# Reading a minibinder interface on a BRCT domain

The target is the BRCT domain of DNA ligase from Fervidobacterium nodosum.

Target sequence: TTSNILDGLTFCVTGTLENFSREEIKRFIESLGGHFTDNLTKKTDYLLVGTNPGSKLEKAKKFGVKVLNEQEFLEMLEKKGVELKESWKK

The starting design is a 76-residue minibinder: SLRREAAEALRIARKLSRIFKRRGASPRRAVRIFRAMARNFLRMVREFPGLSRSERQAAINVLNEYRRIIREFRSQ

In silico complex, binder last:
Amino acid sequence: TTSNILDGLTFCVTGTLENFSREEIKRFIESLGGHFTDNLTKKTDYLLVGTNPGSKLEKAKKFGVKVLNEQEFLEMLEKKGVELKESWKK
Amino acid sequence: SLRREAAEALRIARKLSRIFKRRGASPRRAVRIFRAMARNFLRMVREFPGLSRSERQAAINVLNEYRRIIREFRSQ
């Protein structure tokens, strides 16, 4: 099966994003094959942080979960899109 | 329902197109992202049992919108 850009990755969100409501970012992540979770765990790959983040940011640091702001997330998508070019040929 | 999912897919696709244009995203990278979204949408459609005519049309509309967006980025 051809991988999608966010296949195998789980995201959690905290705070308010500039371009997306919570439901919109959830659907966007899912449209690229990612998994969205309301509950941050040690197995979460990324915490996407908007303005006024709550306690999830502290938990992410404690768990060693990678943190991205909205701009960093969009940049990551652009990078992963390039890397997936090779797998799309299979 | 598939019609509800298709409406959301259209809205998200259009919003992302505007965001990528505003950010000056590389056309080639944007095209790859929208192609990936289209593939994921088709996978989701396969999970719906028996599609009505209106549901099939809603899915076609989403795929056509992805194609339109892709053409727009390719013309940059």

The target's site combines hydrophobic residues (I5, F20, F28, L32, L74, L77) with charged ones (E23, E24, R27, E78), and the binder meets it with helices 1 and 2. All structures and effects here are computed rather than measured, with each outcome resting on a model's assessment of the predicted interface.

Each mutant is built from, and compared with, the best design so far. Substitutions always name binder residues.

## Along helix 1

Is the mutant with R23Q in helix 1 and R35M in helix 2 a stronger binder?

Result: No, it is predicted to be weaker. Binder R23 originally rests against target L74, while binder R35 has no lasting contact. The mutant cannot be placed reliably, and neither substitution can be singled out.

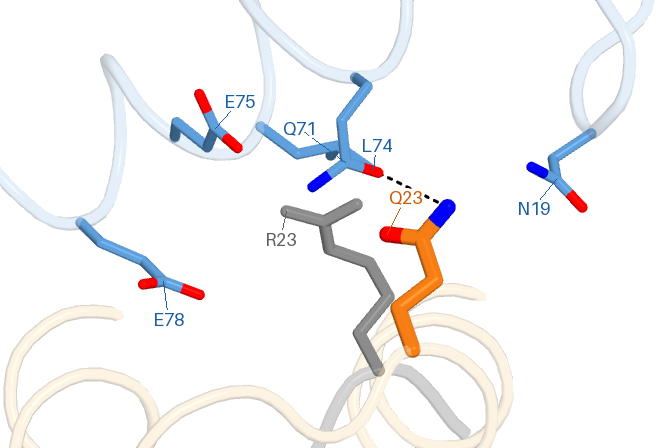
R23Q near target Q71, L74 and E78, with the old side chain gray, the new one orange and target residues blue. Here and below, any dashes link polar atoms that lie close in one sampled model; the description keeps to bonds found in a majority of the models.

What does E5Y, early in helix 1, do to affinity?

Result: It lowers predicted affinity. Tyrosine cannot keep the glutamate's salt bridge to target R27, but the mutant's position is too uncertain to show what the ring does instead.

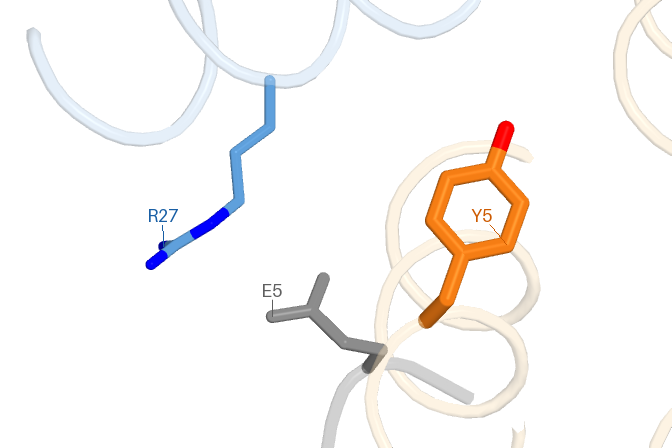
E5Y beside target R27.

Does R23E do anything to binding at all?

Result: Yes, it weakens modelled binding, so the starting design stays. No reliable arrangement emerges. The substitution removes the arginine that lies against target L74, and its negative charge may be repelled by nearby target E75 and E78.

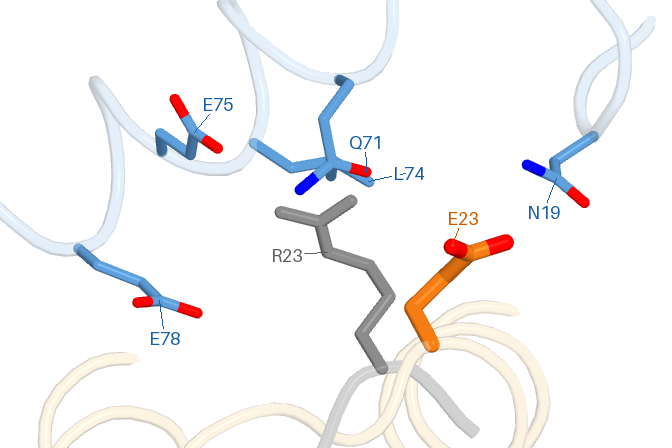
R23E near target L74, E75 and E78.

## The face of helix 2

Does A36T reduce binding to the target?

Result: No, it greatly increases predicted binding and is carried forward. Alanine touches target I5 and makes a backbone hydrogen bond to target N4, whereas threonine lies against target L32. Binder M37 also gains contact with target F28 as binder I12 loses it. The larger, branched side chain probably fills this spot better.

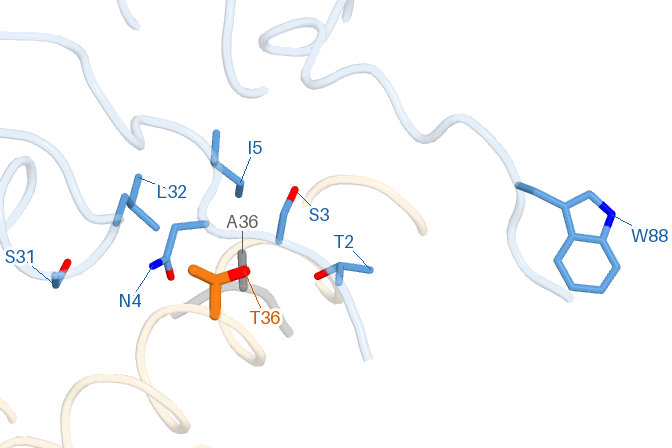
A36T among target N4, I5 and L32.

Is the mutant with R32Q and T36V stronger than the best design so far?

Result: Yes, it is predicted to be stronger, and both substitutions stay. Glutamine only grazes target I5, where arginine sat against it, while valine reaches target N4 and I5 as well as L32. Trading a hydroxyl for a methyl may suit this hydrophobic patch, but the gain belongs to the pair.

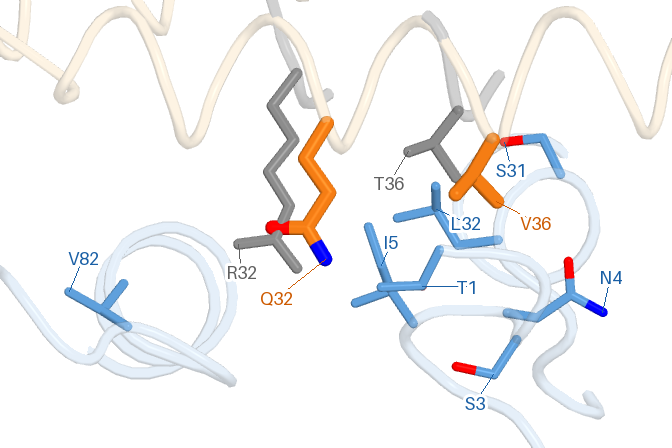
R32Q and T36V near target N4, I5, L32 and V82.

Is the mutant with R28P and R39A worth synthesizing for tighter binding?

Result: Probably not; computed binding looks unchanged, and the pair is set aside. Binder position 28 has no stable contact either way. R39A gives up hydrogen bonds to target N4 and the S3 backbone, which suggests they add little here.

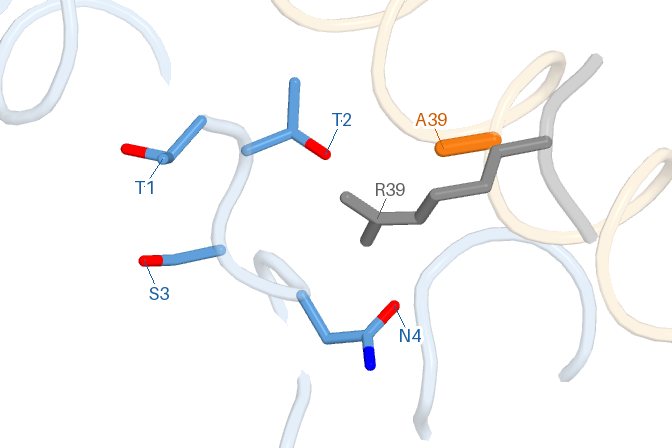
R39A beside target T2, S3 and N4.

Is the R29W mutant a stronger binder?

Result: No, it is expected to be weaker. Arginine lies along target E78 and V82 and hydrogen-bonds to the L77 backbone. Tryptophan keeps that bond and settles against target L77, E78 and G81, but binder I19 and I33 lose hydrophobic contacts. The bulky ring may shift the surrounding interface.

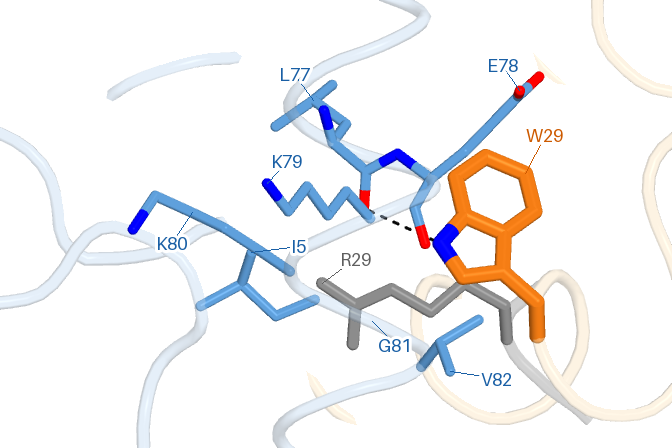
R29W near target L77, E78, G81 and V82.

## Helix 1 opposite target F20 and R27

What does I19N do to affinity?

Result: It sharply lowers predicted affinity. Isoleucine sits against target N19, F20 and L74. Asparagine instead hydrogen-bonds to target E24, with the binder docked differently, suggesting that the hydrophobic side chain helps anchor this helix.

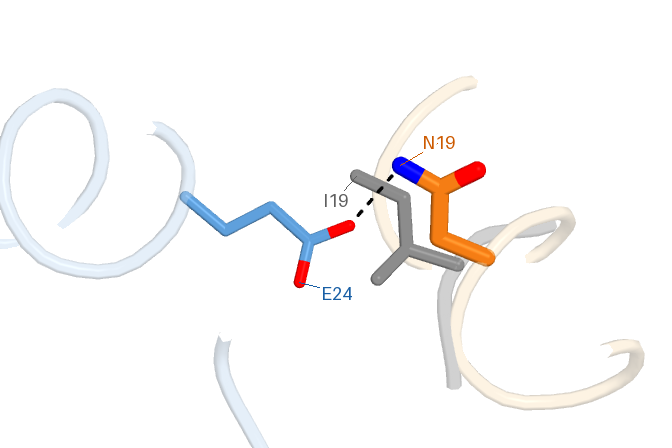
I19N with target E24, the old binder superimposed on the new pose.

Does E5L affect binding at all?

Result: Not really; it is neutral in the prediction and is not kept. The salt bridge to target R27 gives way to a glancing contact, but binder E8 now pairs with that arginine and may compensate. E5Y was tried in a different background, so the two are not directly comparable.

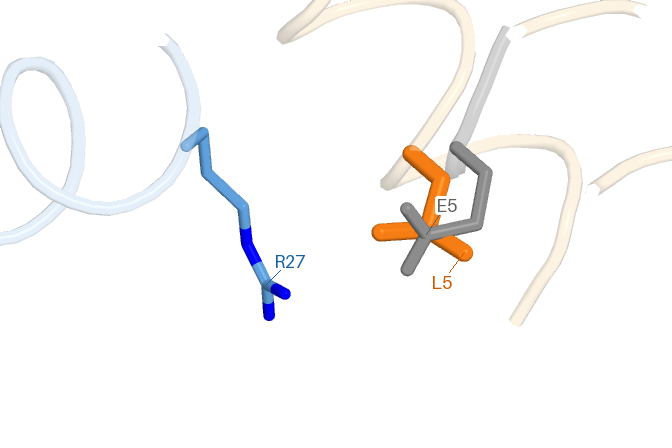
E5L beside target R27.

## Helix 2 between target L32 and E78

Do R29K and V36S together reduce binding?

Result: Yes, predicted binding falls steeply. Lysine stays against target E78 and V82 but loses the bond to the L77 backbone. Serine keeps target I5 but loses L32, much like the starting alanine. That fits a need for more bulk at binder position 36, although either substitution could contribute.

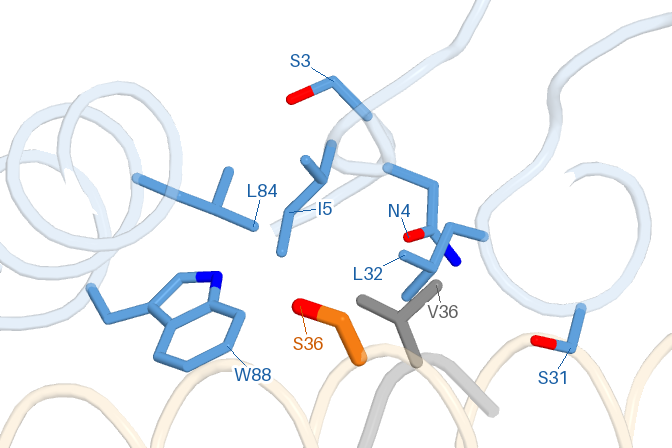
V36S among target N4, I5 and L32.

Is the V36D mutant stronger than the best design so far?

Result: No, it is modelled as weaker. Of valine's target partners, N4, I5 and L32, aspartate retains only I5. Placing a charge against this hydrophobic patch is probably costly.

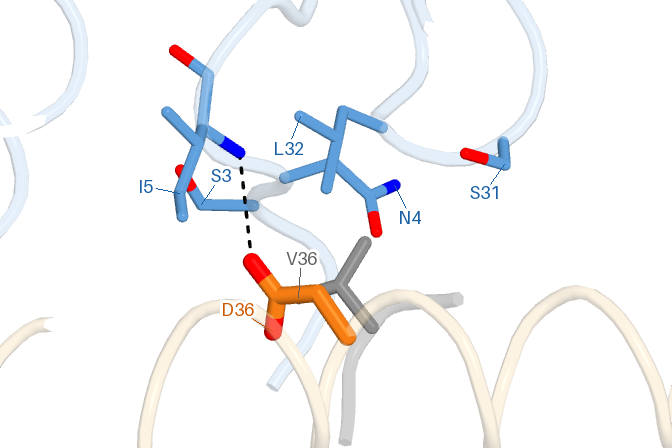
V36D near target N4, I5 and L32.

Is R29A worth synthesizing if the goal is tighter binding?

Result: Likely yes; predicted binding improves, and R29A is carried forward. Alanine keeps target E78 while giving up V82 and the L77 backbone bond. Binder R28 now engages target V82, and binder Q32 reaches target G81, so a small residue may let its neighbours approach.

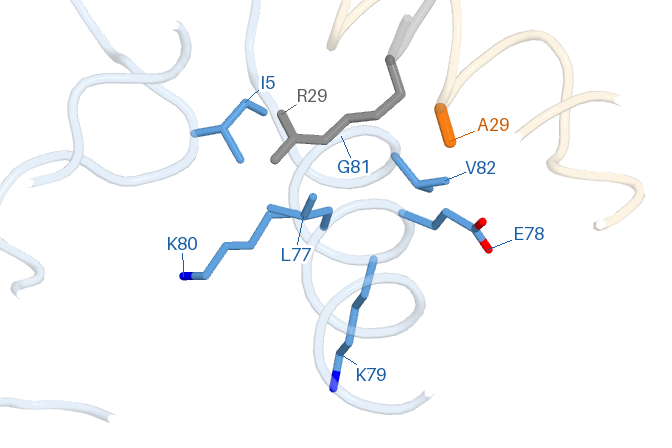
R29A near target L77, E78, G81 and V82.

Is the mutant with Q32R and N40L a stronger binder?

Result: No, it is predicted to be far weaker. Beforehand, binder Q32 hydrogen-bonds to target E86 and the L84 backbone, and binder N40 to target N4 and the S31 backbone. Leucine's side chain cannot make such bonds, but with paired substitutions and no dependable placement, the cause remains unresolved.

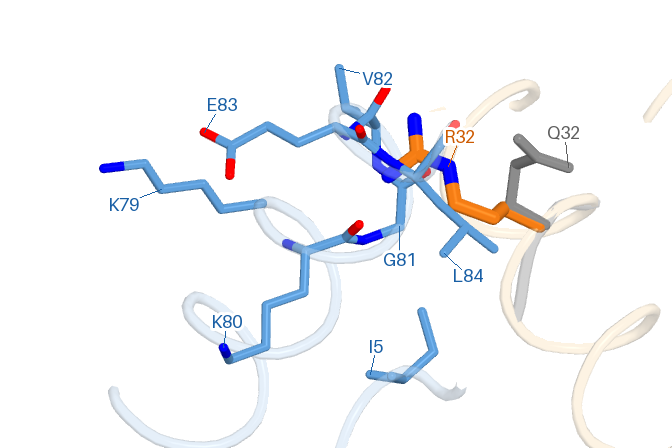
Q32R near target G81, V82 and L84, the mutant superimposed on the earlier design's pose.

What does V36Y do to affinity?

Result: It greatly lowers computed affinity. Tyrosine keeps valine's partners, adding target T2 and a hydrogen bond to target N4. However, binder R39 and N40 lose hydrogen bonds, and binder I33 leaves target L32. The ring is probably too large to fit without displacing them.

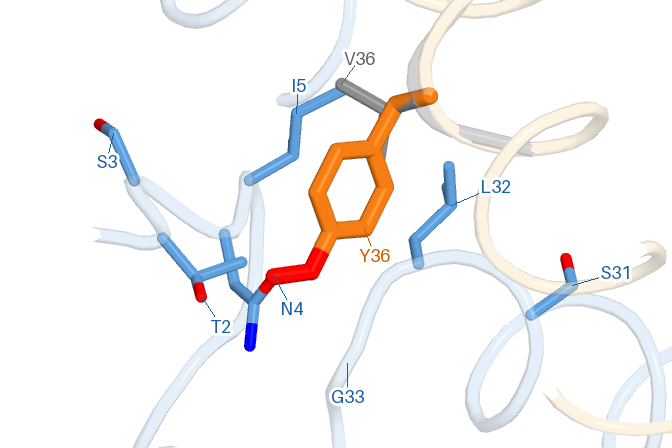
V36Y among target T2, N4, I5 and L32.

## The patches around target R27 and I5

Does E8I, in helix 1, do anything to binding?

Result: Yes, it strengthens predicted binding and is kept. Glutamate lies against target R27, while isoleucine touches both E23 and R27, and binder R4 gains a salt bridge to target E23. Isoleucine may cover the nonpolar stems of these charged residues while removing a negative charge near target E23.

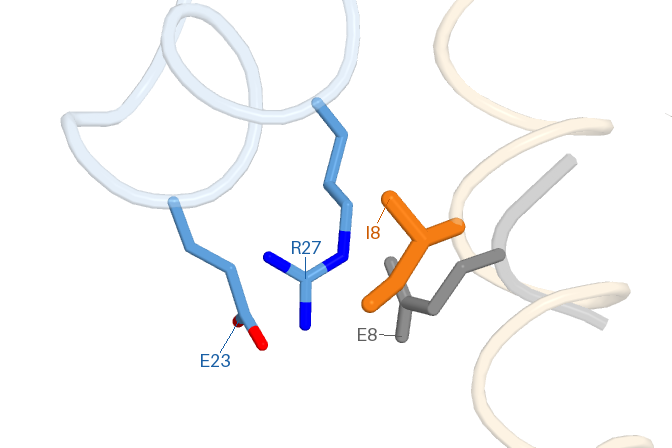
E8I beside target E23 and R27.

Do V36T in helix 2 and Y66F in helix 3 reduce binding?

Result: No, predicted binding holds, and the best design so far stays. Threonine touches target N4, I5 and L32 just as valine does, and binder position 66 has no regular contact either way. The shared branched shape seems to matter more than the hydroxyl.

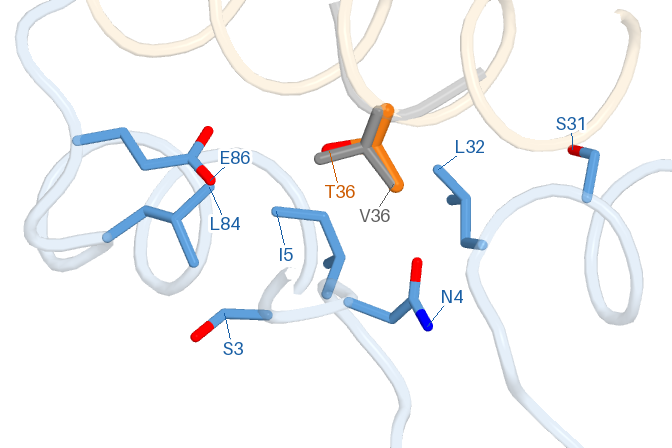
V36T among target N4, I5 and L32.

## The whole interface

The best design overall carries E8I, R29A, R32Q and A36V. Its interface is modelled with confidence, and it is predicted to bind far better than the start.

Final sequence: SLRREAAIALRIARKLSRIFKRRGASPRAAVQIFRVMARNFLRMVREFPGLSRSERQAAINVLNEYRRIIREFRSQ

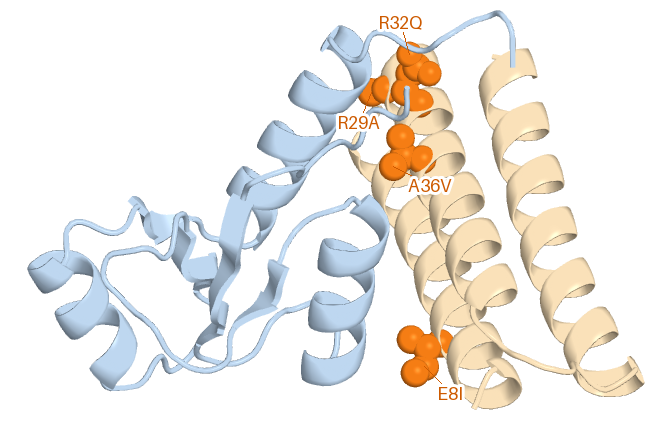
The final complex, with the target pale blue, the binder pale orange and side chains that differ from the start as orange spheres.

On binder helix 2, the predictions favor a compact, branched valine or threonine at position 36, facing target I5 and L32, and a small alanine at 29. Glutamine at 32 and asparagine at 40 supply hydrogen bonds, though both were examined only in paired substitutions. On helix 1, they favor isoleucine at 19, against target F20 and L74, and at 8, against target E23 and R27, with arginine kept at 23 near target E78.

They disfavor aspartate or tyrosine at binder position 36, and probably serine too, along with tryptophan at 29, asparagine at 19, glutamate at 23 and, in the starting background, tyrosine at 5.